Designing an antibody Fv against an actinomycete heme-binding protein

This site on a heme-binding protein from Actinomycetes poses a problem of mixed chemistry. Its helices and loops carry many acidic side chains, interspersed with an arginine, histidines and small nonpolar patches. A binder has to cover the nonpolar surface while finding partners for the charged groups it takes out of water.

Target sequence: MSTSVTPLTSHDADLLVVAAHRAAETADVKVSVTVLDAGGHLLAFRRDDRAVLISGETSTRKAYTALQLDAPTADLVDAVRPGGPFHTLPTALDRPLLFIAGGVPLHRDGRLIGAIGVGGGAPEQDHQFARAAVEALG

Starting design: VH: EVQLVQSGAEVKKPGSSVKVSCKASGYTFTGYYMHWVRQAPGQGLEWIGEIHIRFVIAKYNQKFKDRATLTVDKSTSTAYMELSSLRSEDTAVYYCARSDRYNNDNDLDVWGQGTLVTVSS VL: DIQMTQSPSSVSASVGDRVTITCKASQSIYSFLAWYQQKPGKSPKLLIYKTGKLQSGVPSRFSDSGSGTDFTLTISSLQPEDFATYFCQQTVLKPFTFGGGTKVEIK

The predicted pose of the binder on its target:
């Protein structure tokens, strides 16, 4: 079987954004949601009208970090703390990374196809909203 | 056939350490997380921690963070759990179990056979 | 940590009975719940993951339902081989906590 995989589409990205906002709304949390493709390019973004302004940038950086590391940002927080094995990693790239929970990579058939990032809630909530969105896409 | 085969039972004194091995076969080792779960006699299941095999990044239940160490040897497809400063309440069966890294599901689809660790004075 | 409360702690039932086990989370876990079966002296075996997804090789008499905080596992027609202890586990936030278990005994 070919190793090619269907890319994440803009339609998929719209569905992910809606699902993440729905999960946040259920918890009465106002968020920003960013979806990036496998190349790290923006596919979709929406900030709730009442989400804190910084959440737009944090959602994007969380998505990018999850994409670059192919891991949820929640799993990486301790590794980048002082004394951790990756403590200098946050400064590795010109494009900013953010090691706060809320970024989740997206896979299809075992291949990385993009990432989603959620900002605006508590880090653990943002992570849950991102995961709920991924599950809703199916 | 996917298998996780653990090292044999151990009898330890309080204050010592134990290192349990878990050898994986039949699948791509770096494509998964390895989790460790214990079960005291007649009791339920308690999650100890997990290790991201590819990056060698461990996350621990805070209860164990000062005493447990998860490591891997990729060349032998073997995961290890070391528990230090053993107490009698650490007597349990210790399991390794894997989860799929790519789907971020965290469900434990394959388990080792378990390793009984007995801590007695 | 997310607390998982499982009930009942035990149940006695006859072959052919419908058995229902409940699991309640201390906060929403969406649909991120797994069910395991453990027979005496054996390791746990995954039955159902992410609510509604039956693991390969598991009989169709096993099903679950729920979302948010309240979940159920149902065995539609109990068989002799279903004597075991059942555990739920939330899989949304670390530590991935388990319910206390439900022992199913055949009368």
């Amino acid at each position: 079987m070919s190793t090619s995989v269907t890319p994440l589409t803009s339609h998929d990205a719209d569905l992910l954004v809606v699902a993440a906002h729905r999960a946040a709304e259920t918890a009465d949390v106002k968020v920003s949601v960013t979806v990036l493709d496998a190349g790290g390019h923006l596919l979709a973004f929406r900030r709730d009208d009442r989400a804190v302004l910084i959440s737009g940038e944090t959602s994007t950086r969380k998505a990018y970090t999850a994409l670059q590391l192919d891991a949820p940002t929640a799993d990486l927080v301790d590794a980048v703390r002082p004394g951790g094995p990756f403590h200098t990693l946050p400064t590795a790239l010109d494009r900013p990374l953010l090691f706060i929970a809320g970024g989740v990579p997206l896979h299809r058939d075992g291949r990385l196809i993009g990432a989603i990032g959620v900002g605006g809630g508590a880090p653990e909530q943002d992570h849950q909203f991102a995961r709920a969105a991924v599950e809703a896409l199916g | 056939e996917v298998q996780l085969v653990q090292s044999g039972a151990e009898v330890k004194k309080p204050g010592s350490s134990v290192k349990v091995s878990c050898k994986a076969s039949g699948y791509t080792f770096t494509g998964y997380y390895m989790h460790w779960v214990r079960q005291a006699p007649g009791q339920g299941l308690e999650w100890i921690g997990e290790i991201h095999i590819r990056f060698v990044i461990a996350k621990y239940n805070q209860k164990f963070k000062d005493r447990a160490t998860l490591t891997v040897d990729k060349s032998t497809s073997t995961a290890y759990m070391e528990l230090s400063s053993l107490r009698s309440e650490d007597t349990a069966v210790y399991y390794c179990a894997r989860s799929d890294r790519y789907n971020n599901d965290n469900d434990l689809d394959v388990w080792g056979q378990g390793t009984l660790v007995t801590v007695s004075s | 940590d997310i607390q998982m409360t499982q009930s009942p702690s035990s149940v006695s039932a006859s072959v052919g009975d419908r058995v229902t086990i409940t699991c309640k989370a201390s906060q929403s876990i969406y649909s991120f719940l797994a069910w395991y079966q453990q027979k005496p002296g054996k390791s746990p075996k995954l039955l159902i993951y992410k609510t509604g997804k039956l693991q390969s090789g598991v009989p169709s008499r096993f099903s679950d339902s729920g979302s948010g905080t309240d979940f159920t596992l149902t065995i539609s027609s109990l068989q002799p081989e279903d004597f075991a202890t059942y555990f739920c586990q939330q899989t949304v936030l670390k530590p991935f906590t388990f319910g206390g278990g439900t022992k199913v005994e055949i009368k």

Every structure and outcome here is a computational prediction, not a laboratory measurement. Binder residues are marked heavy or light and numbered sequentially along each chain, not by an antibody scheme. Each design is compared with the working design, the best so far, which is initially the starting design.

1. Q: What happens on changing light leucine 93 to phenylalanine, in CDR-L3?
A: The design scores far below the working design. Light Leu93 rests against target Glu124 on a helix, whereas the variant cannot be placed reliably on the target. A rigid ring may be too bulky for this spot, and leucine stays.

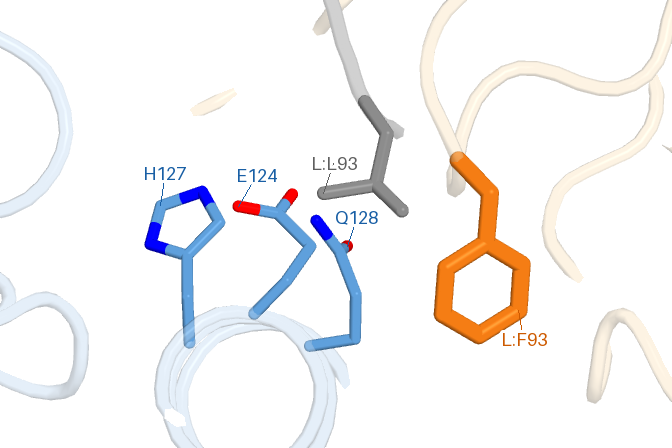
Light leucine 93 to phenylalanine near target Glu124, His127 and Gln128, with the old side chain gray, the new one orange and target residues blue. Throughout, dashed lines are the polar contacts of just the one model drawn; a bond that most other predictions lack is treated as absent in the text.

2. Q: How does light phenylalanine 32 to glutamate fare in CDR-L1?
A: It is expected to reduce affinity sharply and is dropped. The ring lies across target Arg131, Ala132 and Glu135; with glutamate, no dependable complex emerges. An acid could in principle pair with the arginine, but it probably sacrifices broad packing and repels the target glutamate.

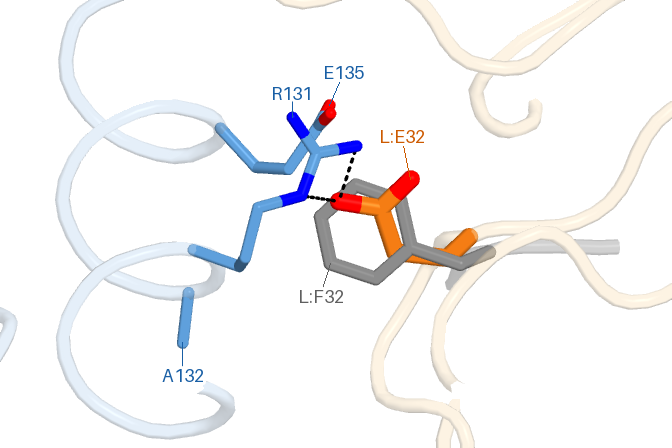
Light phenylalanine 32 to glutamate, with target Arg131, Ala132 and Glu135.

3. Q: What about its neighbour, light serine 31 to glutamate?
A: This is predicted to be harmful, so serine remains. Light Ser31 only grazes target Glu135, and the variant's placement is uncertain. Repulsion between the two carboxylates is a plausible cause.

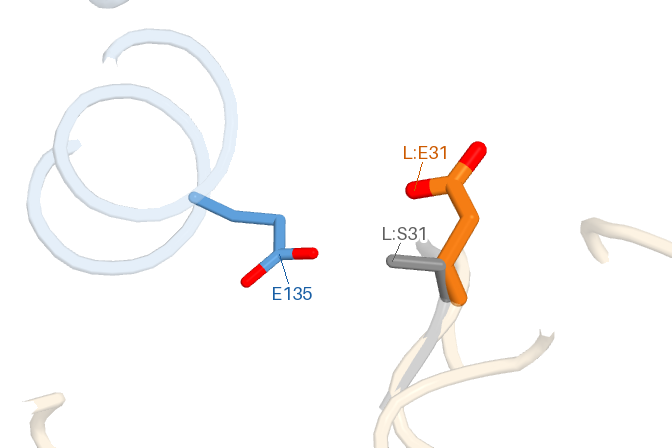
Light serine 31 to glutamate, beside target Glu135.

4. Q: In CDR-H1, what follows from heavy tyrosine 33 to tryptophan?
A: The edit is predicted to destabilize the complex greatly. Heavy Tyr33 hydrogen bonds to target Asp75, while the variant has no trustworthy binding geometry. Tryptophan is larger and lacks the hydroxyl, so it may be unable to reproduce that bond. Tyrosine is kept.

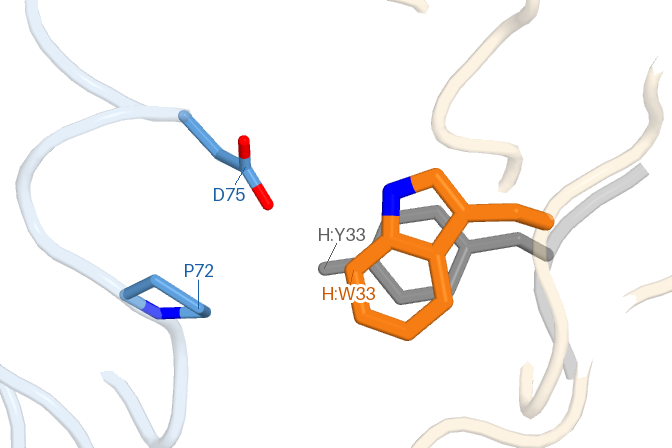
Heavy tyrosine 33 to tryptophan, with target Pro72 and Asp75.

5. Q: What does heavy tyrosine 102 to serine do in CDR-H3?
A: It is predicted to be harmless, scoring about the same, and is not adopted. Serine keeps both the backbone hydrogen bond and the packing with target His107, and also meets target Gly110, which suggests the ring is dispensable. Elsewhere, light Ser31 gains a hydrogen bond to target Glu135, light Lys50 loses its salt bridge to that residue, and some light-chain packing disappears.

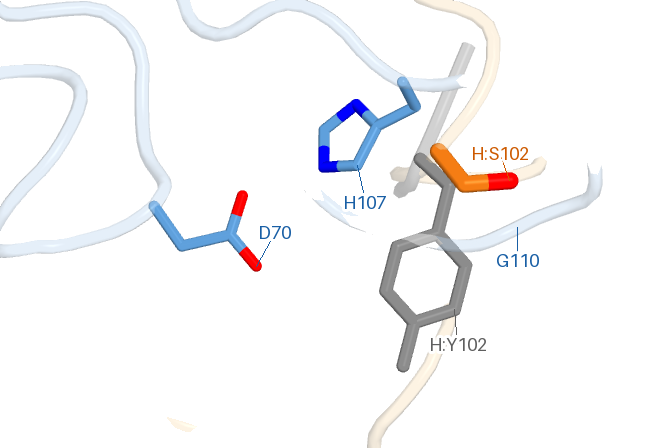
Heavy tyrosine 102 to serine, with target Asp70, His107 and Gly110.

6. Q: And heavy aspartate 105 to tyrosine, further along that loop?
A: It is predicted to be tolerated, with no clear gain, so the working design stands. Aspartate hardly reaches target Arg131, while tyrosine settles against target Val134. Target Glu135 again trades its salt bridge with light Lys50 for a hydrogen bond with light Ser31. Light Phe32 and Leu93 also lose packing on target Glu135 and Glu124, respectively, so gains and losses may cancel.

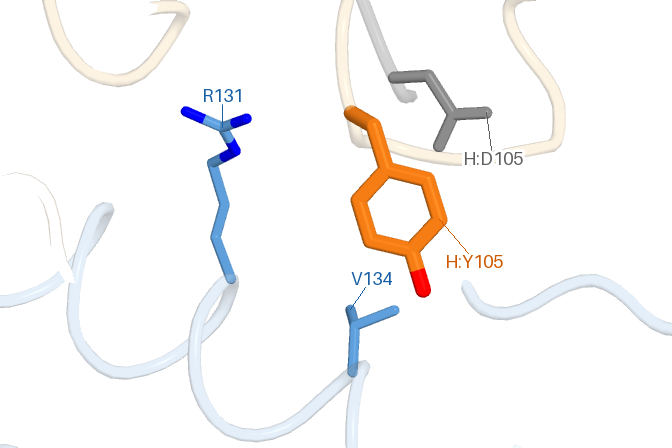
Heavy aspartate 105 to tyrosine, near target Arg131 and Val134.

7. Q: What comes of pairing heavy asparagine 104 to histidine with light lysine 50 to glycine?
A: The pair is predicted to be very damaging, and neither edit is kept. Beforehand, the backbone of heavy Asn104 in CDR-H3 hydrogen bonds to target Arg131, and light Lys50 in CDR-L2 packs and forms a salt bridge with target Glu135. Afterwards there is no reliable arrangement to inspect, and the blame cannot be divided between the edits.

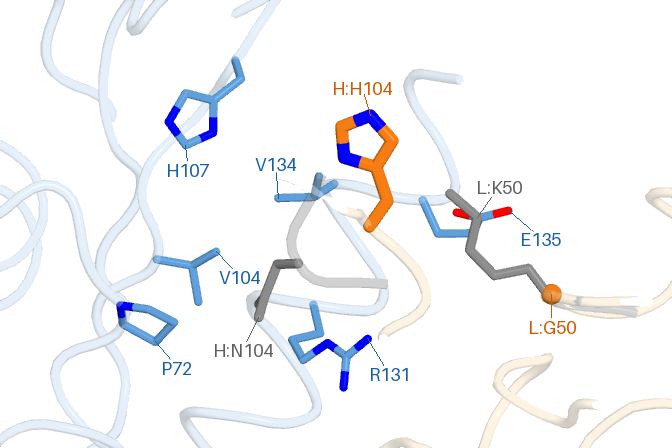
Heavy asparagine 104 to histidine and light lysine 50 to glycine, laid onto the earlier design's pose near target His107, Arg131, Val134 and Glu135.

8. Q: In CDR-H2, how does heavy isoleucine 57 to phenylalanine compare?
A: It scores far below the working design and is set aside. Heavy Ile57 nestles against target Ala79 and Phe86, but the variant finds no convincing fit. Both side chains are hydrophobic, so size or shape is the likelier problem.

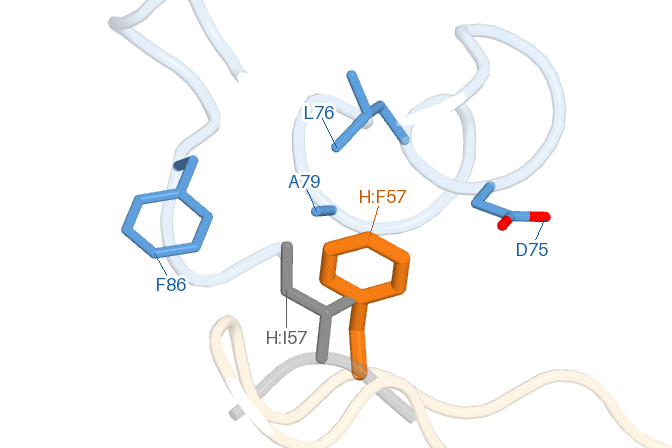
Heavy isoleucine 57 to phenylalanine, with target Asp75, Leu76, Ala79 and Phe86.

9. Q: What is the effect of heavy phenylalanine 55 to tyrosine, in the same loop?
A: It is expected to enhance affinity greatly, and this becomes the working design. Phenylalanine contacts target Leu69 and Phe86. Tyrosine keeps both, extends to target Ala71 and Leu76, and hydrogen bonds to the backbone of target Leu69. The added hydroxyl appears to anchor the ring by finding a polar partner within a nonpolar patch.

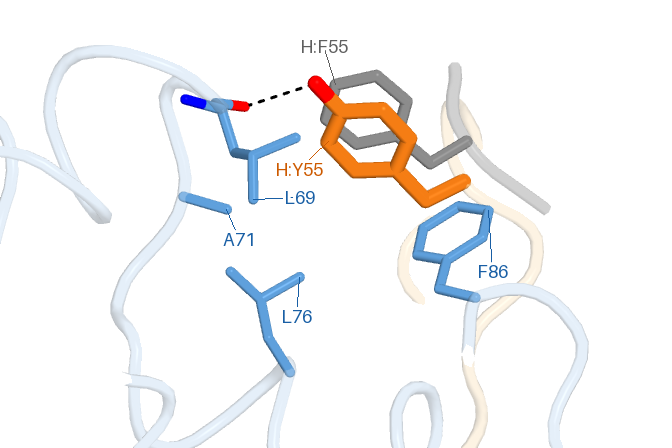
Heavy phenylalanine 55 to tyrosine, with target Leu69, Ala71, Leu76 and Phe86.

10. Q: What of the reverse exchange in CDR-L1, light tyrosine 30 to phenylalanine?
A: It is predicted to be helpful and is carried forward. The ring retains target Ala23 and Ala132 and adds target Gln128 and Phe129, while the backbone bond from heavy Tyr102 to target His107 reappears. Without a hydroxyl to satisfy, the ring may sit more snugly on this largely nonpolar helical surface.

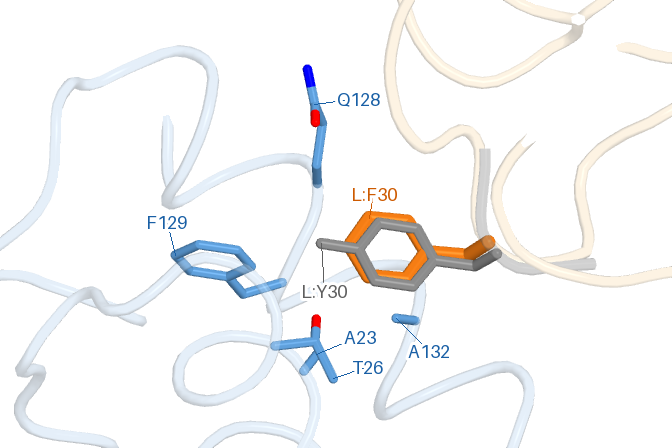
Light tyrosine 30 to phenylalanine, with target Ala23, Thr26, Gln128, Phe129 and Ala132.

11. Q: Where does light phenylalanine 32 to threonine lead?
A: It is predicted to destabilize the complex severely, so phenylalanine stays. Threonine touches target Glu135 but gives up target Arg131 and Ala132. Heavy Asn104 also loosens its hold on that arginine, and heavy Lys59 loses a hydrogen bond to the backbone of target Ala74. With glutamate also faring badly here, the ring's breadth seems to matter.

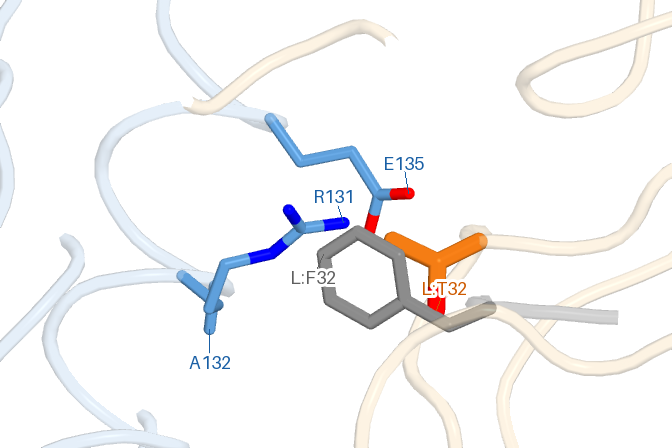
Light phenylalanine 32 to threonine, with target Arg131, Ala132 and Glu135.

12. Q: How does the interface respond to heavy asparagine 104 to tyrosine?
A: The edit is expected to reduce affinity and is discarded. Asparagine hydrogen bonds to the side chain and backbone of target Arg131, and packs against it and target Val134. Tyrosine keeps only its own backbone bond to the arginine, turning instead to bond with target Asp70 and lie against target Ala71, Pro72, Pro105 and His107. These new contacts apparently do not repay those surrendered.

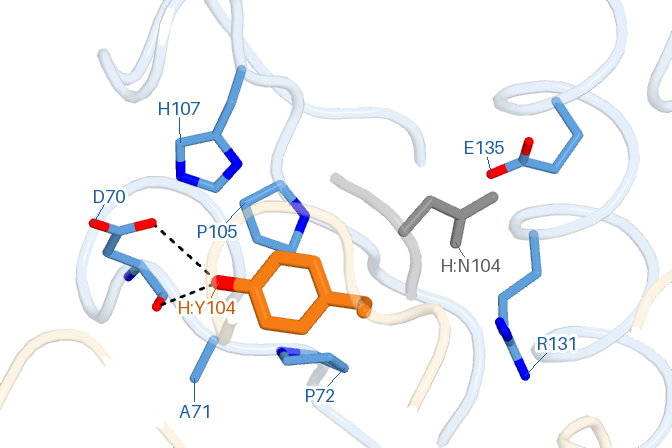
Heavy asparagine 104 to tyrosine, with target residues including Asp70, Pro72, His107 and Arg131.

13. Q: Back in CDR-L3, what does light threonine 91 to glutamate bring?
A: The design scores below the working design, and threonine is retained. The backbone hydrogen bond to target Arg131 survives, so local contacts do not explain the result. The cost may be indirect: heavy Lys59 loses its salt bridge with target Asp78, and heavy Asn104 its bond to the backbone of target Arg131.

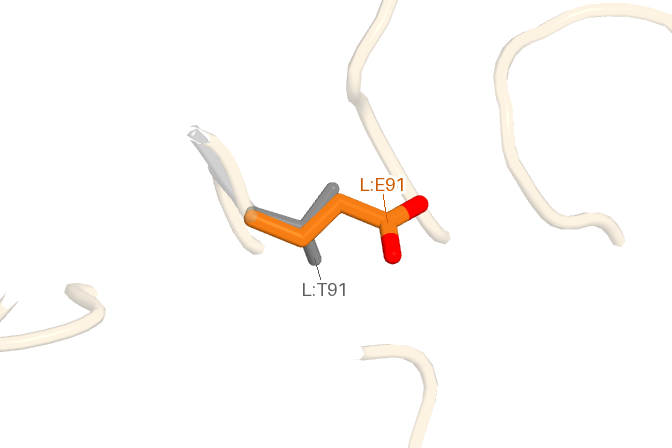
Light threonine 91 to glutamate, with no target residue near enough to draw.

14. Q: What happens with heavy arginine 101 to tyrosine, in CDR-H3?
A: It is predicted to be damaging, so arginine stays. Heavy Arg101 forms a salt bridge with target Asp70 and hydrogen bonds to its backbone, whereas tyrosine merely brushes target His107. Heavy Tyr55 regains contact with target Leu76, but heavy Asn104 loses much of its grip on target Arg131. The positive charge probably suits the acidic site and may also steady the binder's loop.

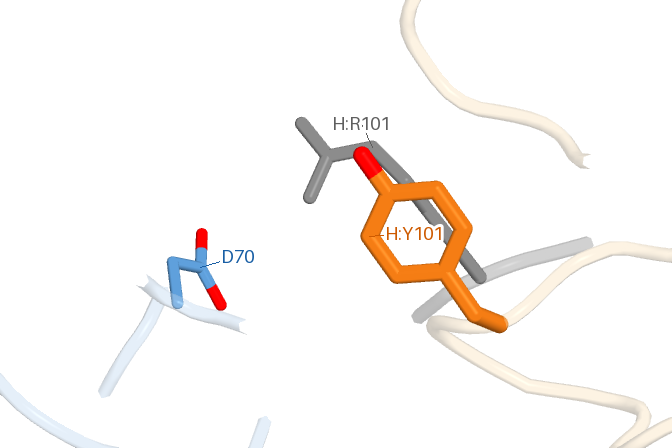
Heavy arginine 101 to tyrosine, beside target Asp70.

15. Q: How do heavy tyrosine 33 to arginine and heavy tyrosine 55 to histidine fare together?
A: They are predicted to be very harmful, and both are dropped. Heavy Tyr33 bonds to and packs against target Asp75, yet arginine finds no lasting partner despite its complementary charge. Histidine preserves the bond to the backbone of target Leu69 but loses the packing on target Leu69 and Phe86. A salt bridge between light Lys53 and target Glu135 also goes. Either edit, or both, could be responsible.

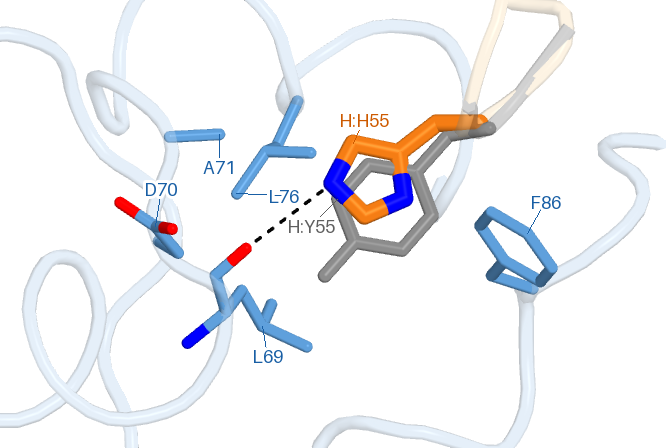
Heavy tyrosine 55 to histidine, with target Leu69, Asp70, Ala71, Leu76 and Phe86.

16. Q: What results from heavy tyrosine 102 to threonine with light valine 92 to isoleucine?
A: The pair is predicted to be advantageous and enters the working design. Threonine still lies against target His107, though without the backbone bond or the contact with target Gly110. Isoleucine, in CDR-L3, keeps valine's packing on target Gln128 and its backbone bond to target Arg131. Heavy Asn104 gains a hydrogen bond and packing with target Glu135, while light Lys53 loses its salt bridge there and light Phe30 leaves target Gln128. The benefit may come from this rearrangement, but neither edit can be credited alone.

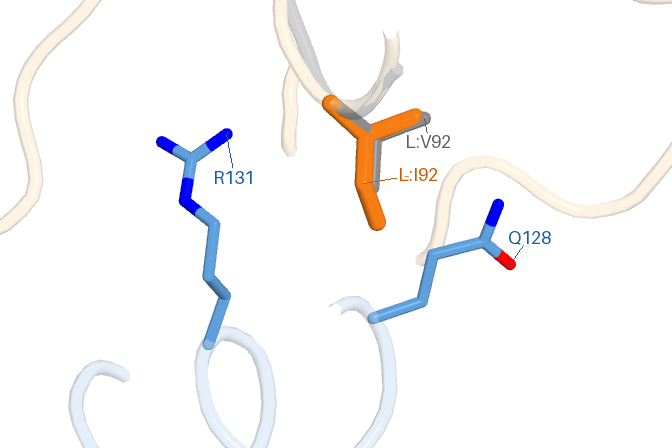
Light valine 92 to isoleucine, with target Gln128 and Arg131.

Design 16 is the best overall, scoring far above the start with a confidently predicted interface. It carries heavy Tyr55 and Thr102, and light Phe30 and Ile92.

Final design: VH: EVQLVQSGAEVKKPGSSVKVSCKASGYTFTGYYMHWVRQAPGQGLEWIGEIHIRYVIAKYNQKFKDRATLTVDKSTSTAYMELSSLRSEDTAVYYCARSDRTNNDNDLDVWGQGTLVTVSS VL: DIQMTQSPSSVSASVGDRVTITCKASQSIFSFLAWYQQKPGKSPKLLIYKTGKLQSGVPSRFSDSGSGTDFTLTISSLQPEDFATYFCQQTILKPFTFGGGTKVEIK

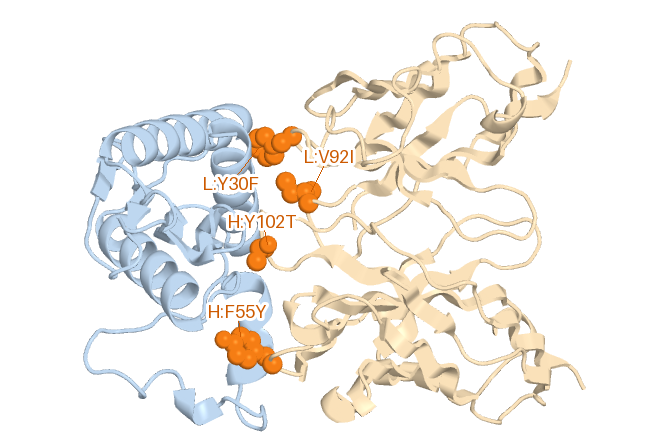
The whole final complex, with the target pale blue, the binder pale orange and side chains that differ from the start as orange spheres.

What does this target want from a binder? Along its acidic stretch, the predictions favor well-placed positive charges and hydrogen bond donors: heavy Arg54 and Arg101 at target Asp70, heavy Tyr33 and light Lys94 at target Asp75, and heavy Lys59 at target Asp78. Around target Arg131 and Glu135, they favor the compact amide of heavy Asn104 and the broad ring of light Phe32, supported by backbone bonds from light Thr91 and Ile92.

On the nonpolar patches, they favor tyrosine at heavy 55, where a hydroxyl can reach the target backbone, and phenylalanine at light 30. Heavy 102 can be small and polar, with threonine favored alongside light Ile92. The predictions argue against replacing heavy Ile57 or light Leu93 with phenylalanine, enlarging heavy Tyr33 or Asn104, shrinking light Phe32, removing the charge of heavy Arg101, and placing glutamate at light 31, 32 or 91.